# Substitutions in a minibinder against UPF0235 protein BEN49_17060

The target was the Hymenobacter UPF0235 protein BEN49_17060.

Target sequence: MAILHLKAKPGSRTNQLLVGSGGAVTARLAAPAHDGQANAALQVLLAATFGLTKRDVTLLAGHTTPFKKVELAGLSDEDVVRVLAEL

Starting minibinder sequence: PPTKKEVEKKFDKLFEEGYKNKDIKTVQDMFNFFKKNFVPEFPFAGRKLEQVAVKAENYEPDEDDDDDDDDEDDERLFGFYLYSYRAIDSYFNQ

In silico complex, binder last:
Amino acid sequence: MAILHLKAKPGSRTNQLLVGSGGAVTARLAAPAHDGQANAALQVLLAATFGLTKRDVTLLAGHTTPFKKVELAGLSDEDVVRVLAEL
Amino acid sequence: PPTKKEVEKKFDKLFEEGYKNKDIKTVQDMFNFFKKNFVPEFPFAGRKLEQVAVKAENYEPDEDDDDDDDDEDDERLFGFYLYSYRAIDSYFNQ
Repeated sequence: MAILHLKAKPGSRTNQLLVGSGGAVTARLAAPAHDGQANAALQVLLAATFGLTKRDVTLLAGHTTPFKKVELAGLSDEDVVRVLAEL
Repeated sequence: PPTKKEVEKKFDKLFEEGYKNKDIKTVQDMFNFFKKNFVPEFPFAGRKLEQVAVKAENYEPDEDDDDDDDDEDDERLFGFYLYSYRAIDSYFNQ
């Protein structure tokens, strides 16, 4: 299992995962922030990015903030680093 | 003594409460909020909290973001958030 910390930006034009200098991760989400829509879009985006199902992507913290703590089942921390480096 | 998981769980809870209630809007707010509400329960954090706040004030957001709606305070808060996890990890893995 791996943990990913990221900043979510709901209400964007596209669904896109971005990795900045220093390794900081931002998720642009086309969904609005309310009613859990952005959180659901985040799970779909991360599942697609890491080759997982939505069931494998768990939001551990940040349900009501832009800063998300996400658990990715079936991956190591090194796997996450490798996938993020290819973005 | 508290475990890393207990410390992180309390950190997450306090941040979400403070952010949702608008008690945390800037790096200064986050520093003050955690000094009041986190450090008494976890005294080891007292020395590191100021270092984390200084690093967060110098956090540089990515220039490649095309969305002009970015709030500099939120970007620096994200820095504080990330640096706090690094500080907790460092303490428990010394």

All structures and binding outcomes described here were computed predictions rather than measurements.

1. The first variant was Y19N, in helix 1 of the binder, where the tyrosine lay against T65 and P66 of a target loop. It was predicted to weaken binding greatly, and the starting design remained the running best. The asparagine touched target T65 and F67 but no longer reached P66, and among other shifts, binder E16 lost its hydrogen bond to the backbone of target T64. The shorter side chain probably covered too little of the loop.

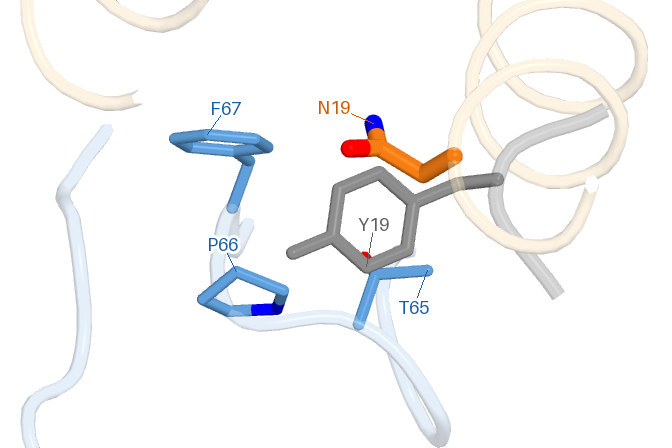
Y19N, with the old side chain in gray, the new one in orange, and target T65, P66 and F67 in blue. Throughout, dashed lines are the polar contacts of just the one model drawn; some don't hold up in repeat predictions, and the text doesn't count them.

2. D64E lengthened a binder loop aspartate that only grazed target R28. Predicted binding was essentially unchanged, and the substitution was not kept. The glutamate found no stable partner, suggesting that the original contact had contributed little.

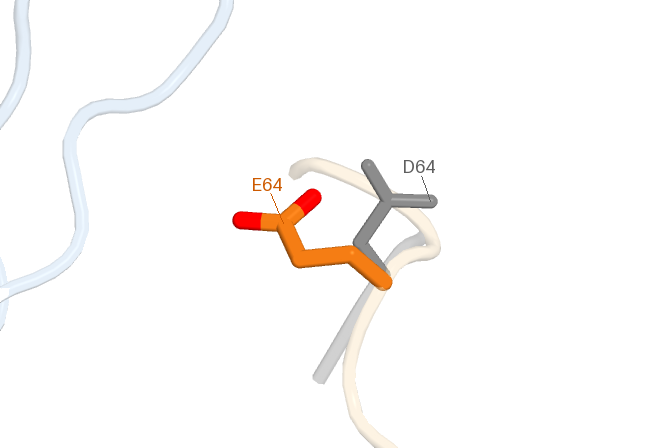
D64E, with no target residue close enough to be drawn.

3. K5E reversed the charge of a helix 1 residue that had no lasting contact with the target. It was computed to be neutral and was set aside. The glutamate also stayed clear of the target. Several contacts shifted elsewhere: binder K20 gained a hydrogen bond to target T64, for example, while binder E16 lost its bond to that residue's backbone. These gains and losses may have cancelled.

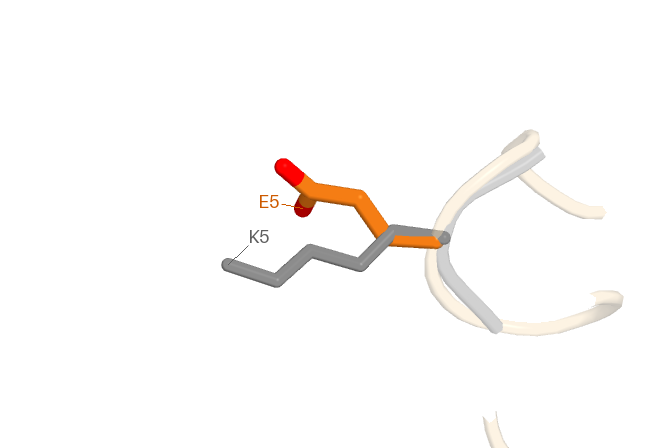
K5E, with no target residue near enough to show.

4. D64W put a large aromatic side chain in place of the loop aspartate that brushed target R28. Binding was predicted to stay about the same, so the aspartate remained. The tryptophan rested on target L18, and the other contacts shifted as they had with K5E. An extra hydrophobic contact from a presumably flexible loop seemed to be worth little.

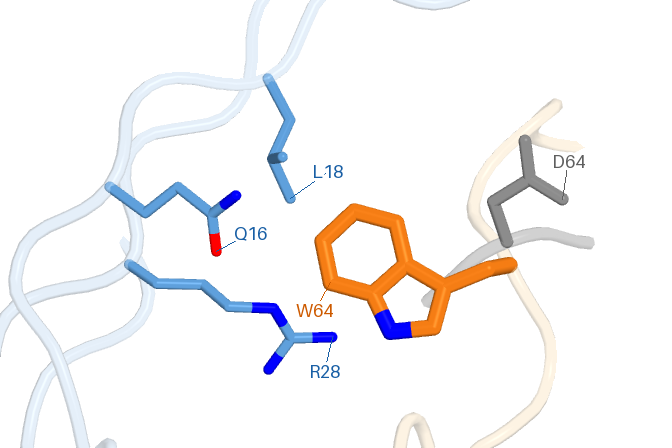
D64W with target Q16, L18 and R28.

5. In the same binder loop, D62E replaced an aspartate that sat against target G20 and hydrogen bonded to the backbone and side chain of target S21. The computed effect was negligible, and the running best stood. Glutamate preserved these interactions and added packing on S21, so either acid apparently could accept the hydrogen bonds.

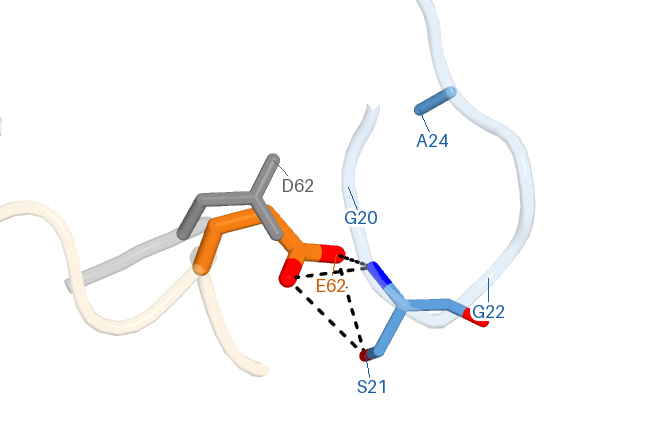
D62E with target G20, S21, G22 and A24.

6. D65E extended a loop aspartate that formed salt bridges with target K9 and R28. The variant was predicted neither to strengthen nor to weaken binding, and it was dropped. Both bridges had nevertheless gone, with nothing steady in their place. Ion pairs exposed to water often yield little net energy, which could explain why these were dispensable.

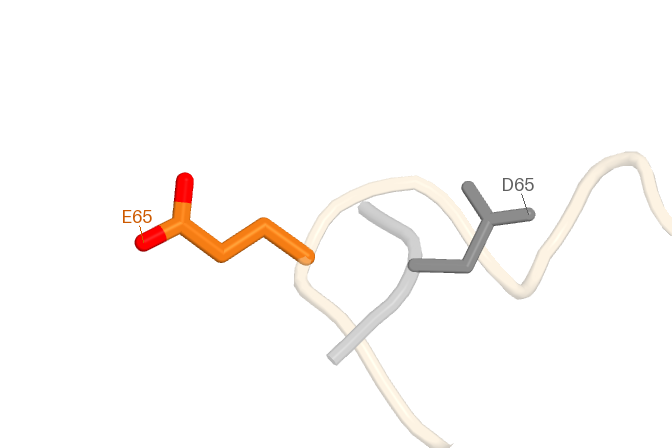
D65E, with the old binder laid onto the new pose and no target residue close enough to be drawn.

7. L82E introduced a charge into helix 4, where the leucine packed against H5 on a target strand. It was computed to be strongly unfavorable and was discarded. The glutamate made no persistent target contact, although binder D67 gained a salt bridge with target R28. The likely cost was holding a carboxylate, which needs water or a polar partner, at a site suited to nonpolar packing.

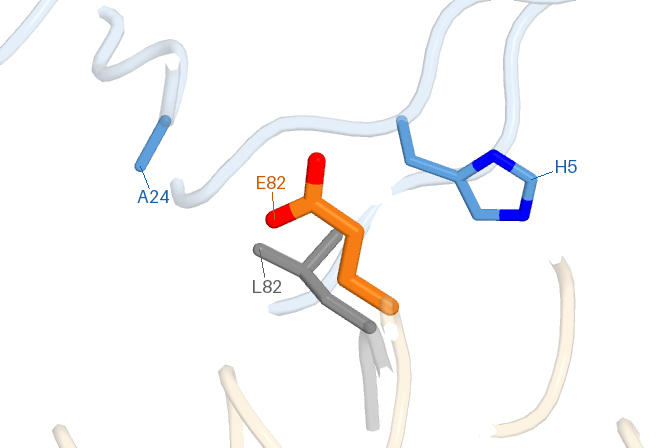
L82E with target H5 and A24.

8. E75N removed the charge from a helix 4 glutamate that was paired with target K7. Predicted binding hardly moved, and the starting design was still the running best. The asparagine hydrogen bonded to the same lysine, so a neutral polar partner appeared to serve about as well as the salt bridge.

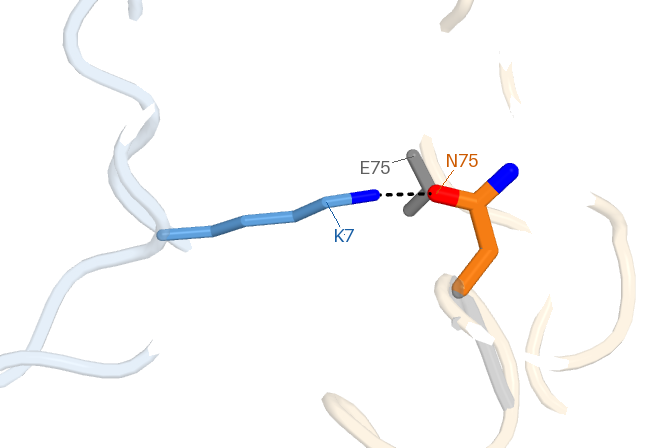
E75N with target K7.

9. Back in helix 1, K20N replaced a lysine that made only glancing contact with target T64. It was predicted to strengthen binding and became the running best. The asparagine hydrogen bonded to T64, binder Y19 picked up target F67, and binder Y81 bonded to the backbone of target K68. Equivalent contacts had appeared with K5E and D64W, but in those variants binder E16 lost its bond to the T64 backbone. The advantage may therefore have come from a short amide engaging T64 while leaving E16 in place.

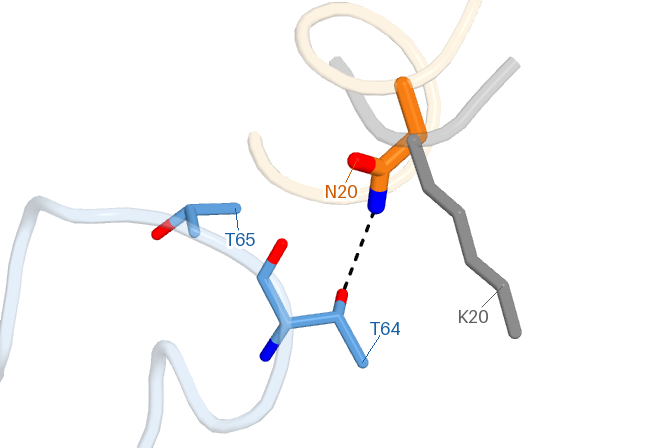
K20N with target T64 and T65.

10. On the K20N background, D23G removed a binder loop side chain that had no stable target contact. This was computed to make no appreciable difference and was not carried forward. Glycine made no contact either, consistent with a position outside the interface.

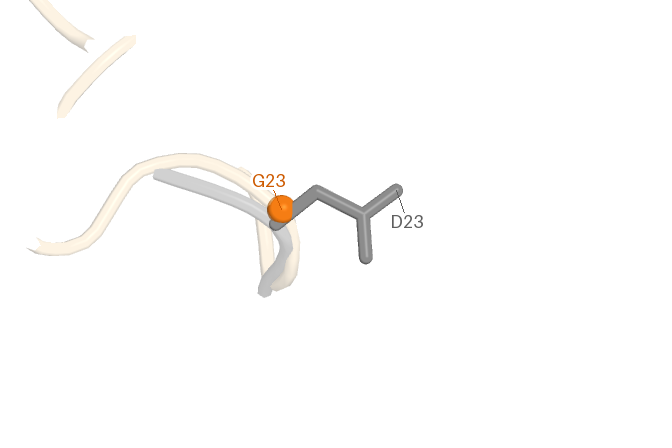
D23G, with no target residue within drawing distance.

11. F15M exchanged a helix 1 phenylalanine, which lay against target F67, for methionine. The substitution was computed to be favorable and joined K20N in the running best. Methionine kept the F67 contact, and in helix 4, binder Y85 gained a hydrogen bond to target K69. A flexible hydrophobic side chain may have let the two helices settle around F67 better than a rigid ring did.

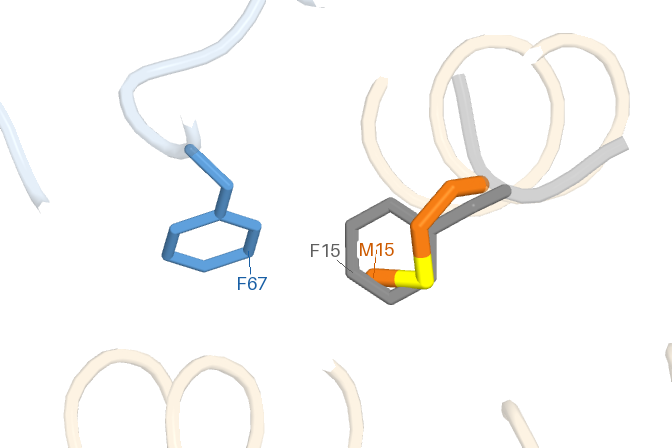
F15M with target F67.

12. F78H changed the helix 4 phenylalanine that packed against target L6, K7 and F67. Binding was predicted to weaken, so the phenylalanine stayed. Histidine held on to K7 and F67 but lost L6, and the hydrogen bonds from binder Y81 to target H5 and from binder Y85 to target K69 disappeared. The smaller, more polar ring probably filled this site less well, and new polar contacts elsewhere did not compensate.

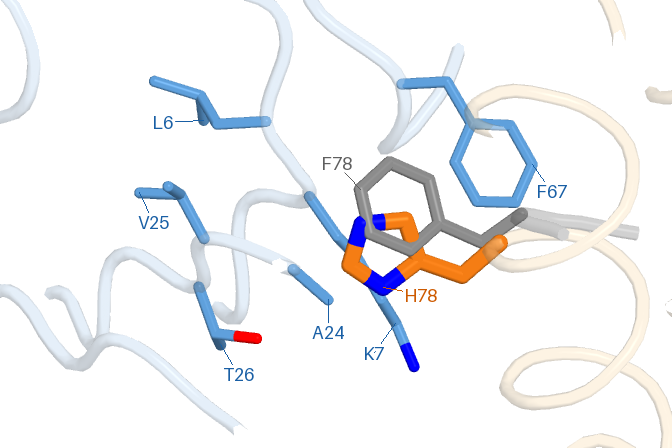
F78H with target L6, K7, A24, V25, T26 and F67.

13. D71E lengthened another acidic residue of the binder loop, one without a steady target partner. Its computed effect was neutral, leaving the running best as it was. The added reach produced no lasting salt bridge, even with target K7 and K9 nearby.

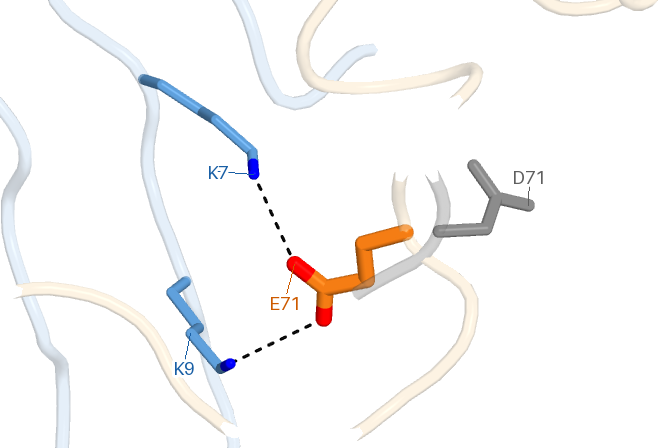
D71E with target K7 and K9.

14. L82I altered the branching of the helix 4 leucine, which in the running best only skimmed target H5 and A24. Predicted binding was much the same, and leucine was retained. Isoleucine touched H5 lightly. That tolerance suggested that the earlier penalty for glutamate arose more from its charge than from the loss of a precise fit.

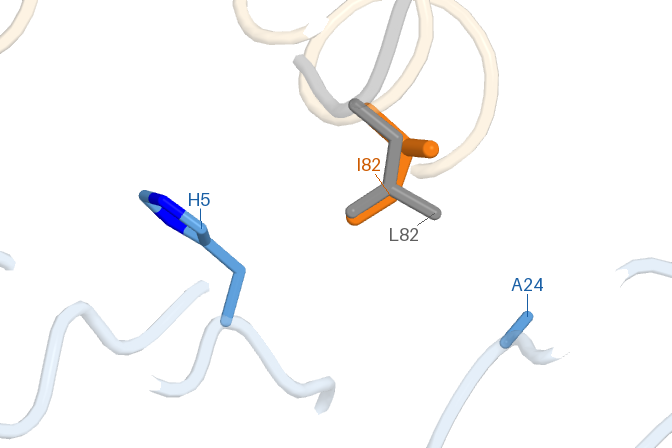
L82I with target H5 and A24.

15. Y19K replaced the helix 1 tyrosine, which by then lay across target T65, P66 and F67. The variant was computed to be on a par with the running best and was not adopted. Lysine covered the same residues, presumably with its long aliphatic stem. Taken with Y19N, although that was made on the starting design, this implied that reaching P66 mattered more than having an aromatic ring.

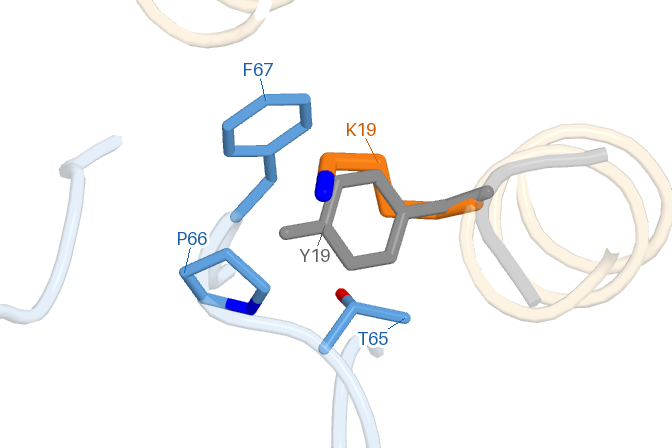
Y19K with target T65, P66 and F67.

16. N20Y put a tyrosine in place of the asparagine that hydrogen bonded to target T64. It was computed to be unfavorable, and the asparagine was kept. The tyrosine packed against target T64 and T65 and bonded to the T64 backbone, while binder E16 lost both its packing on T64 and its own bond to that backbone. The bulky ring seemed to gain its contacts at its neighbor's expense.

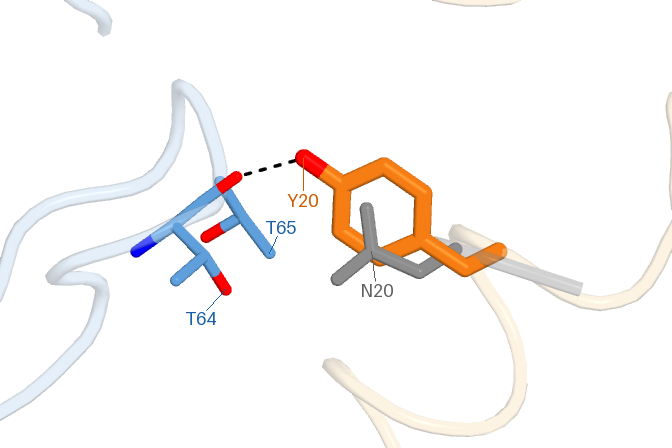
N20Y with target T64 and T65.

The best design overall was F15M/K20N, and together these substitutions were predicted to strengthen binding greatly over the start, with a confidently modelled interface.

Final sequence: PPTKKEVEKKFDKLMEEGYNNKDIKTVQDMFNFFKKNFVPEFPFAGRKLEQVAVKAENYEPDEDDDDDDDDEDDERLFGFYLYSYRAIDSYFNQ

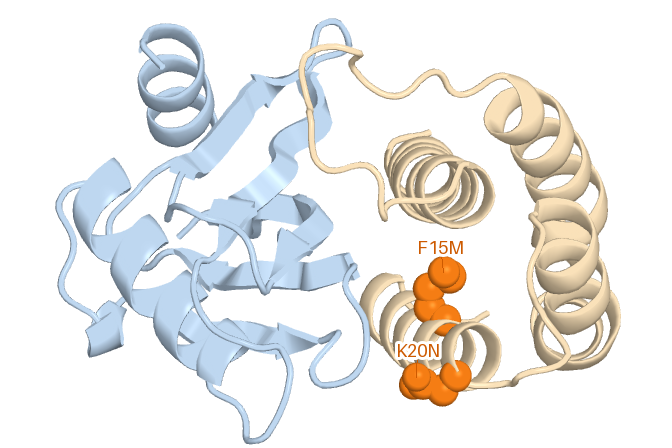
The whole final complex, with the target in pale blue, the binder in pale orange, and the F15M/K20N side chains as orange spheres.

The predictions favored a binder that surrounded target F67 with nonpolar surface, supplied by M15 and Y19 from helix 1 and by L77, F78 and Y81 from helix 4. Methionine was preferred to phenylalanine at binder position 15, and phenylalanine to histidine at 78. Position 19 appeared to need a side chain long enough to reach target P66, as tyrosine and lysine did, while 82 accepted either leucine or isoleucine.

Around that core, the favored arrangement had binder E16 and a compact N20 both hydrogen bonding to target T64. Binder E8 and D12 paired with target K69, and binder Y81 and Y85 lay against target H5, although these positions, like 16 and 77, were never varied. Single substitutions in the binder's acidic loop made little predicted difference, as did trading the salt bridge at 75 for a hydrogen bond. The changes to avoid, on these predictions, were a short polar side chain at binder position 19, a bulky ring at 20, a polar ring at 78 and a negative charge at 82.